Mutating a nanobody against xanthine-guanine phosphoribosyltransferase

The target is xanthine-guanine phosphoribosyltransferase from Nitrobacter hamburgensis: MTANTTPGKAFPVSWDQFHRDCRALTWRLNETGPFHAVVAITRGGLVPAAIVARELGVRVIDTVCIVSYDHNQKSELKVLKDISDATAKLGGGTGKGLLIVDDLVDTGATARVVRAMIPDAHFAAVYAKPLGKPLVDTFITEVSQDTWIYFPWDLDLAFAPPLRDGAA

The starting binder is a 119-residue nanobody: EVQLVESGGGVVQPGGSLRLSCAASGSISSNGVMYWYRQAAGIERELIATILSSGSARYVDSVKGRFTISRDNSENTMYLQMNSLRAEDTGLYYCAALRLRGGVATDYWGQGTLVTVSS

Predicted starting complex, target first:
Amino acid sequence: MTANTTPGKAFPVSWDQFHRDCRALTWRLNETGPFHAVVAITRGGLVPAAIVARELGVRVIDTVCIVSYDHNQKSELKVLKDISDATAKLGGGTGKGLLIVDDLVDTGATARVVRAMIPDAHFAAVYAKPLGKPLVDTFITEVSQDTWIYFPWDLDLAFAPPLRDGAA
Amino acid sequence: EVQLVESGGGVVQPGGSLRLSCAASGSISSNGVMYWYRQAAGIERELIATILSSGSARYVDSVKGRFTISRDNSENTMYLQMNSLRAEDTGLYYCAALRLRGGVATDYWGQGTLVTVSS
């Protein structure tokens, strides 16, 4: 979270809650498989991907790293790490039988890139916002577009209260 | 370079139909994903339909059963058939495409075509 925006709603997620949501996601995914590999979108997808892959018995885990940067008045995304050739073969070139895992789909910008790379893969996220929701195949909880999600790895030893802007 | 041009918008009565077209020039990735978005006044642009070069399509719930997205890859053109139009479908309709080249993903947007559903 940045001090540059007025906070909307806060949605803090404990480790226990996140673990439960990842297991619920696995239950929903159990009817879709089988999957040949799990592909985590780094970094937020790493934790849920580890849980989901273990629960579904999927031993092949790969990653995709996508970053944003500005170029010629447009925000662009760059694929810094694509899936391996071995993972691509398991997906038949278009991602069929691959399971993508991310923690959140917000606007869907990252999801649009992944769809261009492996369009037939199954896209799962733990949480989705309305603008990104149409780009995911499976998710657990929808939150409003103006909700700030605080993932367990972003929190200190205890929940911090929502930031109050000094200029409120 | 990719250019997208929408057409087919207009004024239509509730329950009517319109067919939107999006002509693309330039190259799109081999898996070529194209989108329809819409924007009502004062609201953020929302995704309503997605289509792959294979013809596989996805829709948001508010348009399922009423809208059909299709594409003609030989003409590099995408279509949106809108049936049973409602007042809440009024807005500016954009087509969008993503080009992936050398690991860089670039979004391209059309200028939009206006759809007005009014009695």
């Amino acid at each position: 979270m940045t001090a540059n925006t007025t906070p909307g709603k806060a949605f803090p997620v404990s480790w226990d809650q996140f673990h439960r949501d990842c297991r619920a996601l696995t239950w929903r995914l159990n009817e879709t498989g089988p999957f040949h590999a799990v592909v985590a979108i780094t970094r937020g997808g790493l934790v849920p991907a580890a849980i989901v892959a273990r629960e579904l018995g999927v031993r092949v885990i790969d990653t995709v790293c996508i970053v944003s940067y500005d170029h010629n008045q447009k925000s662009e995304l760059k694929v810094l790490k694509d899936i391996s050739d071995a993972t691509a073969k398991l997906g038949g070139g278009t991602g069929k039988g691959l399971l993508i895992v991310d923690d959140l789909v917000d606007t869907g910008a990252t999801a649009r890139v992944v769809r261009a790379m492996i369009p037939d893969a199954h896209f799962a996220a733990v949480y989705a916002k309305p603008l990104g929701k149409p780009l995911v195949d499976t998710f657990i909880t929808e939150v409003s577009q103006d909700t700030w999600i605080y993932f367990p790895w972003d929190l200190d030893l205890a929940f911090a209260p929502p930031l109050r802007d000094g200029a409120a | 370079e990719v250019q997208l041009v929408e057409s087919g918008g207009g004024v239509v009565q509730p329950g009517g139909s319109l067919r939107l077209s999006c002509a693309a020039s330039g190259s799109i990735s081999s898996n070529g994903v194209m989108y329809w978005y819409r924007q009502a006044a004062g609201i953020e642009r929302e995704l309503i339909a997605t289509i792959l070069s294979s013809g596989s399509a996805r829709y948001v719930d508010s348009v399922k059963g009423r809208f059909t997205i299709s594409r003609d890859n030989s003409e590099n053109t995408m279509y949106l058939q809108m049936n049973s139009l409602r007042a809440e479908d009024t807005g500016l309709y954009y087509c969008a495409a993503l080009r992936l080249r050398g690991g860089v993903a670039t979004d391209y947007w059309g200028q939009g075509t206006l759809v007005t559903v009014s009695s």

The site includes helical target residues (R112, V113, R115 to M117, P134 and L135), a strand from E76 to V79, and loop residues such as P119 and D137. Numbering runs sequentially along each chain, without an antibody scheme. The binder's CDR3 loop lies along the strand, its G103 and A105 making backbone hydrogen bonds with target V79 and L77. Binder Y35, Y37 and L98 rest against target R112, which forms a salt bridge with binder D107. Binder L47 and V60 cover target P134, and binder R58 pairs with target D137.

All structures and binding outcomes here are computational estimates, and none has been measured. Each design is built on the best one so far, called the baseline, and mutations always refer to the binder.

Per the model, S29→L with V33→W probably lowers affinity, so the starting design remains the baseline. In CDR1, position 29 has no lasting contact as either residue. V33 only grazes target R115 and A116, whereas the tryptophan lies against R115 and hydrogen-bonds to its backbone. These added contacts do not explain the loss.

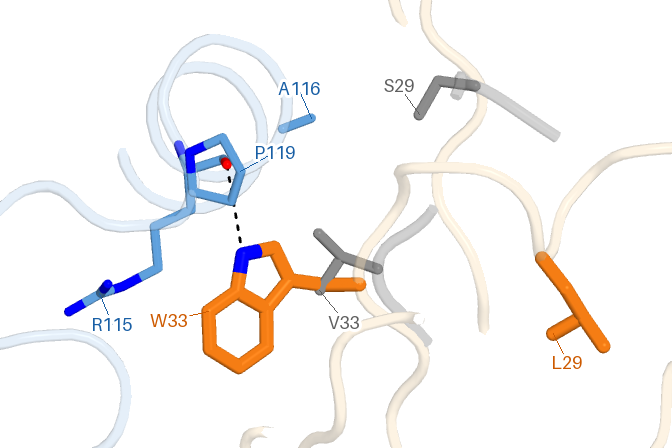
V33→W and S29→L are shown with target R115, A116 and P119, with old side chains gray, new ones orange and target residues blue. Here and below, any dashes link polar atoms that lie close in one sampled model; the text goes by what most predictions agree on, which may be fewer bonds.

Relative to the baseline, T50→W, L52→M and T106→N are predicted to strengthen the association, and all are carried forward. In CDR2, W50 reaches target P134 and L135, which threonine did not engage, while M52 loosens the leucine's contact with target P119. N106 loses a faint touch on target E76. Elsewhere, binder L100 settles onto target A116 and M117. More buried nonpolar surface may help, but no single mutation can take the credit.

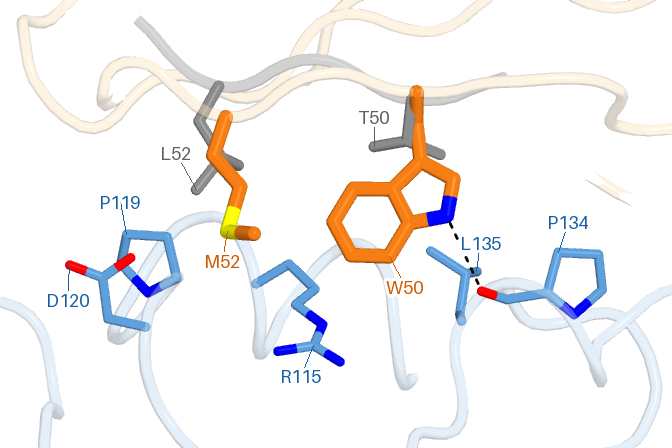
T50→W and L52→M are shown with target R115, P119, D120, P134 and L135.

Computationally, the binder carrying A96→E and G103→Y binds far less favorably than the baseline, and is set aside. Beforehand, A96 sits just within reach of target R112 and G103 pairs with the backbone of target V79. The mutant cannot be placed reliably on the target, so its contacts offer no explanation.

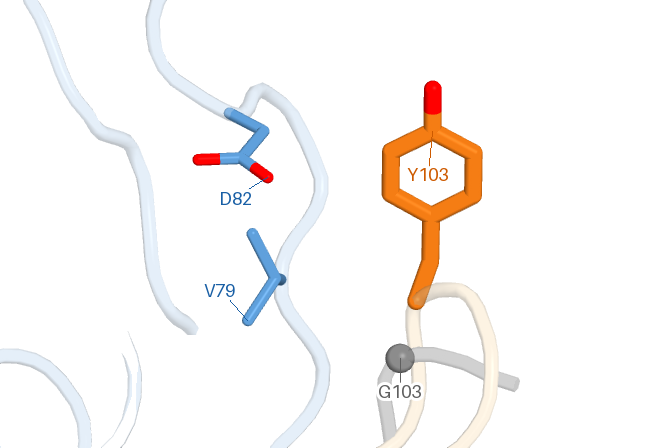
G103→Y is shown with target V79 and D82.

Swapping in N31→D and A96→D is expected to give a stronger binder, which becomes the baseline. Position 31 gives up its contact with target P119, while D96, at the base of CDR3, forms a salt bridge with target R112. A carboxylate beside this positive side chain is the likely benefit, although the mutations arrive together.

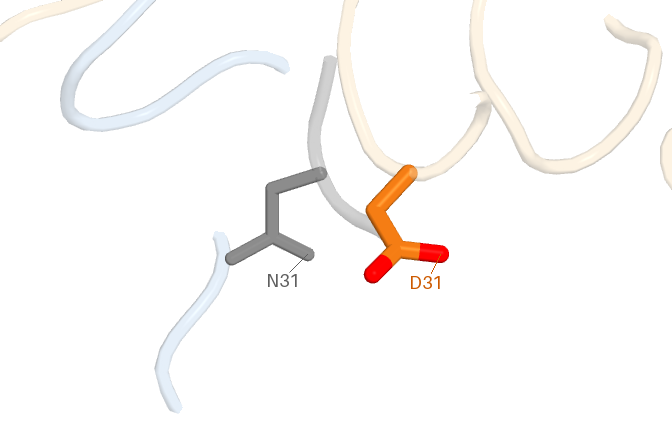
N31→D is shown with the old binder laid onto the new pose and no target residue near enough to draw.

Per the model, Y35→K with G103→V probably lowers affinity sharply, and neither is kept. No dependable arrangement of the complex emerges. Lysine would put a positive charge where tyrosine lay against target R112, and branched valine might disturb the pairing with target V79, but both ideas are conjecture.

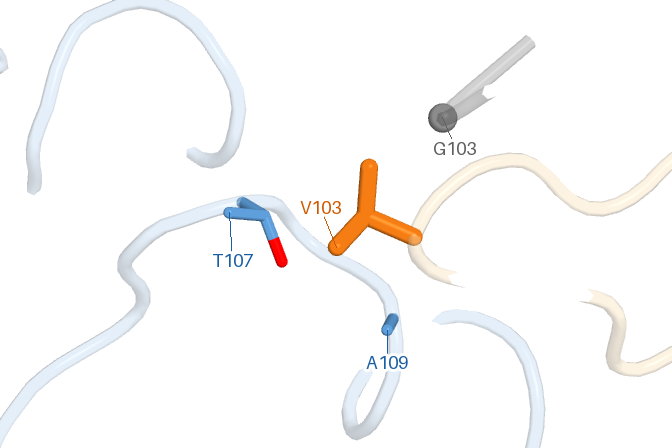
G103→V is shown with target T107 and A109, the old binder laid onto the new pose.

Relative to the baseline, Y35→W and L100→I leave the predicted association about the same, so the baseline stands. The larger ring at 35 keeps target R112 and extends to L135. Isoleucine at 100 touches target V79 and M117 just as leucine does. Both positions seem to tolerate a side chain of similar character.

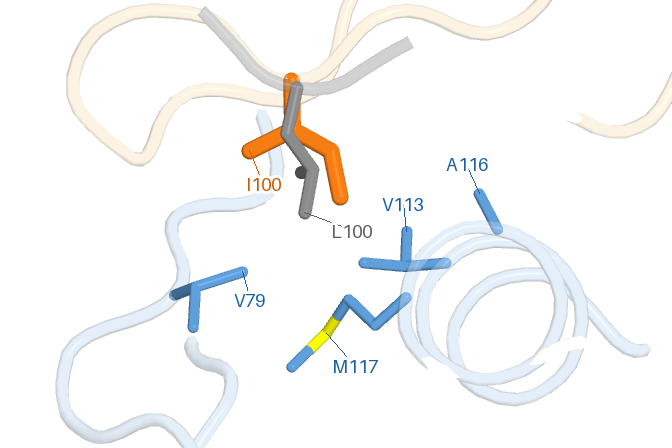
L100→I is shown with target V79, V113, A116 and M117.

Computationally, the binder carrying D96→A and L100→I binds less favorably than the baseline, and is dropped. Alanine cannot make the salt bridge to target R112, and I100 shifts from target V79 to A116 while keeping M117. Since the previous design tolerates L100→I, the missing charge is the likelier cause.

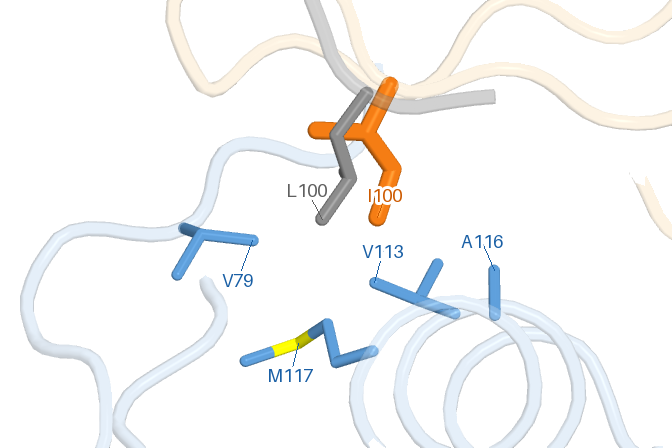
L100→I is shown beside target V79, V113, A116 and M117.

Swapping in G102→D and G103→E is expected to give a much weaker binder, and the baseline holds. The glycines lie along target K78 and V79. Acids near a lysine might look attractive, yet the mutant has no trustworthy placement. Glycine permits backbone shapes that other residues resist, which this part of CDR3 may rely on.

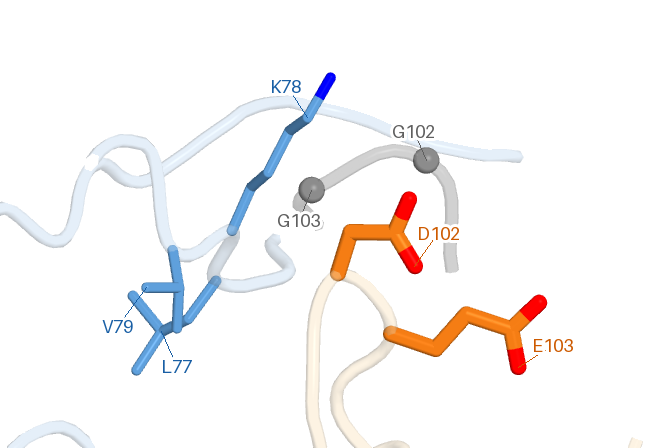
G102→D and G103→E are shown with target L77, K78 and V79, the old binder laid onto the new pose.

Per the model, W50→T, D96→A and L100→I together probably lower affinity, and are not adopted. Position 50 lets go of target R115 and L135, the salt bridge from 96 to target R112 disappears, and I100 only brushes the helix. A new hydrogen bond from binder S56 to target D120 apparently does not compensate.

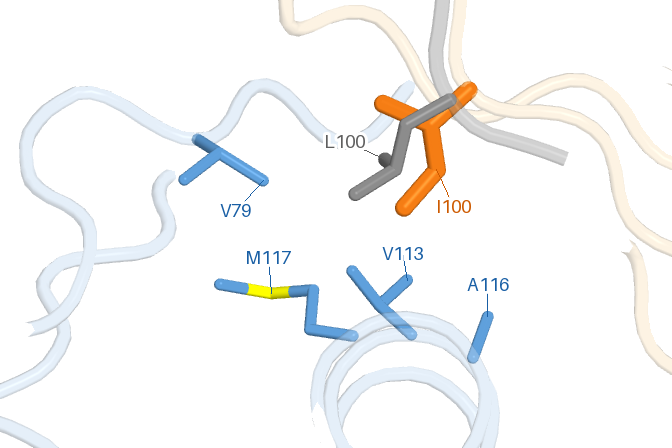
L100→I is shown near target V79, V113, A116 and M117.

Relative to the baseline, W50→T and D96→A are predicted to weaken the association, so the baseline is unchanged. Positions 50 and 96 lose the same contacts as in the previous design, and binder L100, though not mutated, comes away from target V79 and M117. A decline therefore does not require L100→I.

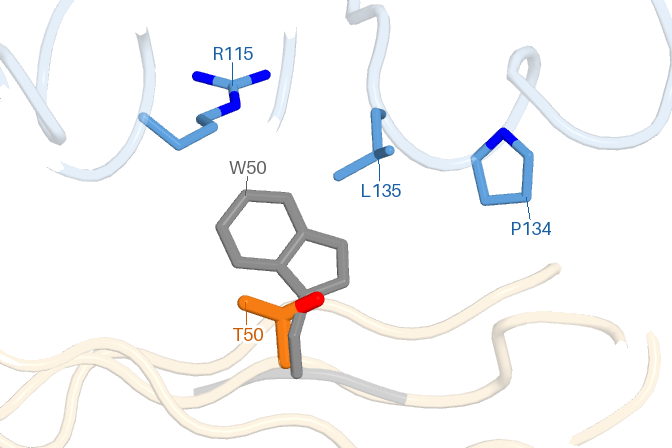
W50→T is shown with target R115, P134 and L135.

Computationally, the binder carrying W50→T and V104→I binds slightly more favorably, and becomes the baseline. I104 rests on target K78 as valine did, offering a little more hydrocarbon to the lysine's long stem. T50 makes no lasting contact, but binder Y35 now reaches target L135 and binder M52 reaches target R115. These neighbors seem to cover for the tryptophan, which also points to D96→A as the main cost in the previous design.

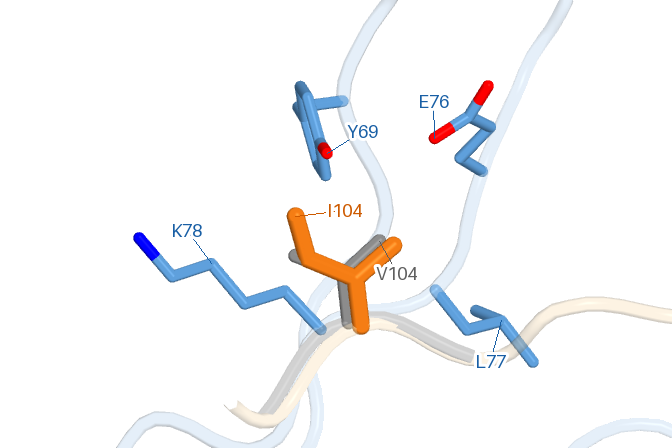
V104→I is shown with target Y69, E76, L77 and K78.

Swapping in S53→Q and D96→A is expected to leave a far weaker binder, and both are discarded. The small serine in CDR2 sits against target P119, while the longer glutamine finds no steady partner. A96 has no hold on target R112, and binder Y35 and M52 lose their newly acquired contacts. Either mutation could contribute.

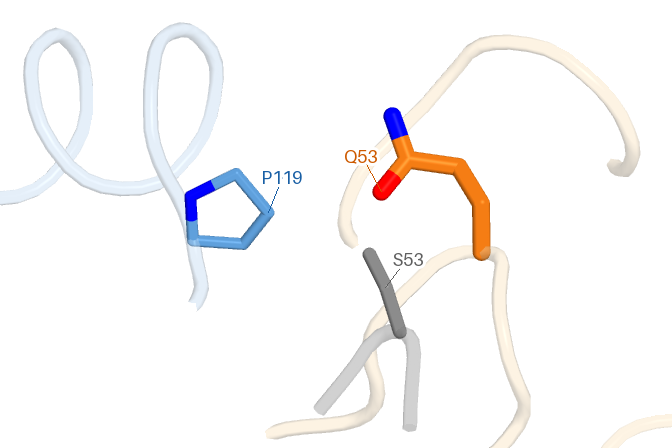
S53→Q is shown with target P119.

Per the model, V33→I with D96→A probably lowers affinity greatly, and the baseline stays. Isoleucine settles on target A116, where valine only skimmed R115 and P119, and binder Y35 gains a hydrogen bond to the backbone of target R112. Neither appears to replace the lost salt bridge between D96 and that arginine.

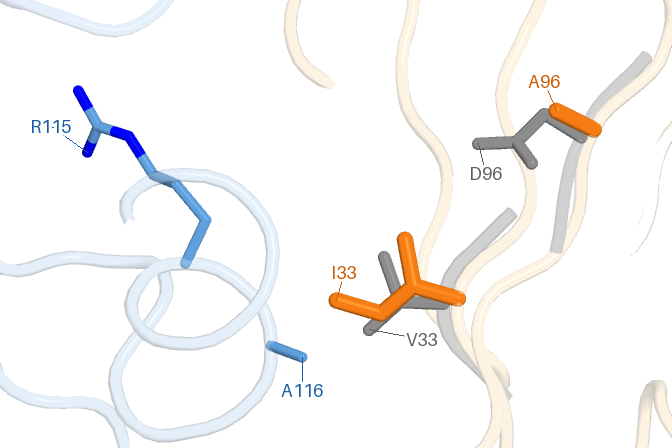
V33→I and D96→A are shown with target R115 and A116, the old binder laid onto the new pose.

Relative to the baseline, M52→Y, D96→Y and L100→F greatly weaken the predicted association, and none is kept. Y52 holds target R115 and adds P119, while F100 trades target V79 for V113. Y96 lies against target R112 and hydrogen-bonds to it, but carries no charge. A neutral partner may be a poor substitute for aspartate, though the added bulk could also matter.

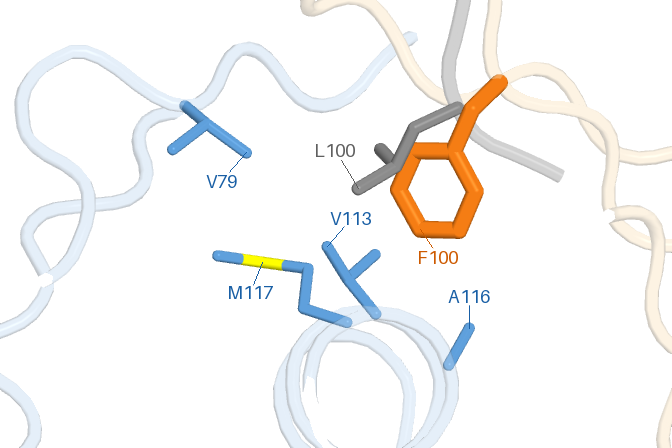
L100→F is shown with target V79, V113, A116 and M117.

Computationally, the binder carrying R58→K and G103→L binds less favorably than the baseline, and is passed over. Lysine, like arginine, pairs with target D137 while sitting near the like charge of target R115. L103 keeps the backbone bond to target V79 and adds contact with K78, so that pairing does not strictly need glycine. The cost may lie elsewhere, as binder Y35, M52 and L100 slip off target L135, R115 and V79, respectively.

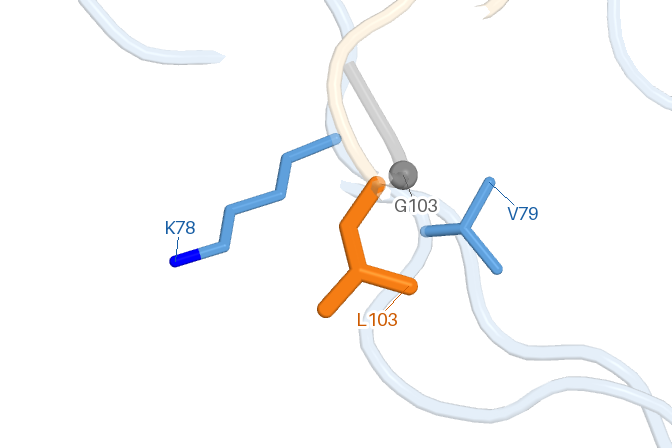
G103→L is shown with target K78 and V79.

Swapping in M52→L and N106→V is expected to give a roughly equal binder, so the baseline is retained. Leucine lies against target R115 as methionine does, and position 106 has no stable contact either way. A salt bridge appears between binder D61 and target K133 without any clear overall benefit.

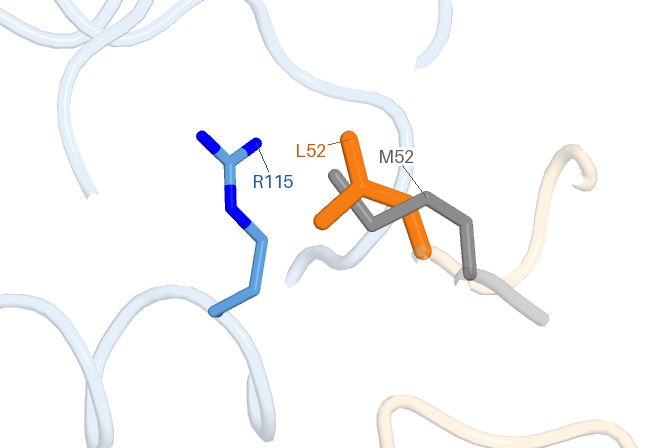
M52→L is shown with target R115.

The best design overall carries N31→D, L52→M, A96→D, V104→I and T106→N. It is predicted to bind far better than the start, with moderate confidence in the modelled interface. Its sequence is: EVQLVESGGGVVQPGGSLRLSCAASGSISSDGVMYWYRQAAGIERELIATIMSSGSARYVDSVKGRFTISRDNSENTMYLQMNSLRAEDTGLYYCDALRLRGGIANDYWGQGTLVTVSS

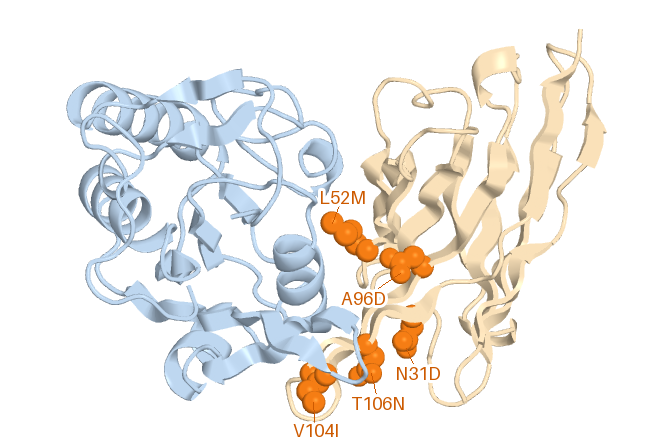
The whole final complex is shown with the target pale blue, the binder pale orange and side chains that differ from the start as orange spheres.

Against this target, the predictions favor a binder that surrounds target R112 with acids, at 96 and 107, and with an aromatic ring at 35 and leucine at 98. Aspartate at 96 has the most support: every design that removes it fares worse, although it is never changed alone. Glutamate, tried only alongside G103→Y, is unproven as a substitute.

The predictions also favor backbone pairing from binder 103 and 105 to the target strand, with aliphatic side chains at 100 against target M117, at 104 against target K78 and at 52 against target R115. Binder L47 and V60 on target P134, S53 on target P119 and a positive residue at 58 facing target D137 complete the interface, though their individual worth is untested. Tryptophan at 50 appears dispensable.

The changes to avoid are losing the charge at 96 and replacing G103, since every design that does either is predicted to bind more weakly, bearing in mind that each carries other mutations too. Extra contacts from a bulkier side chain are not, by themselves, a reason to expect tighter binding.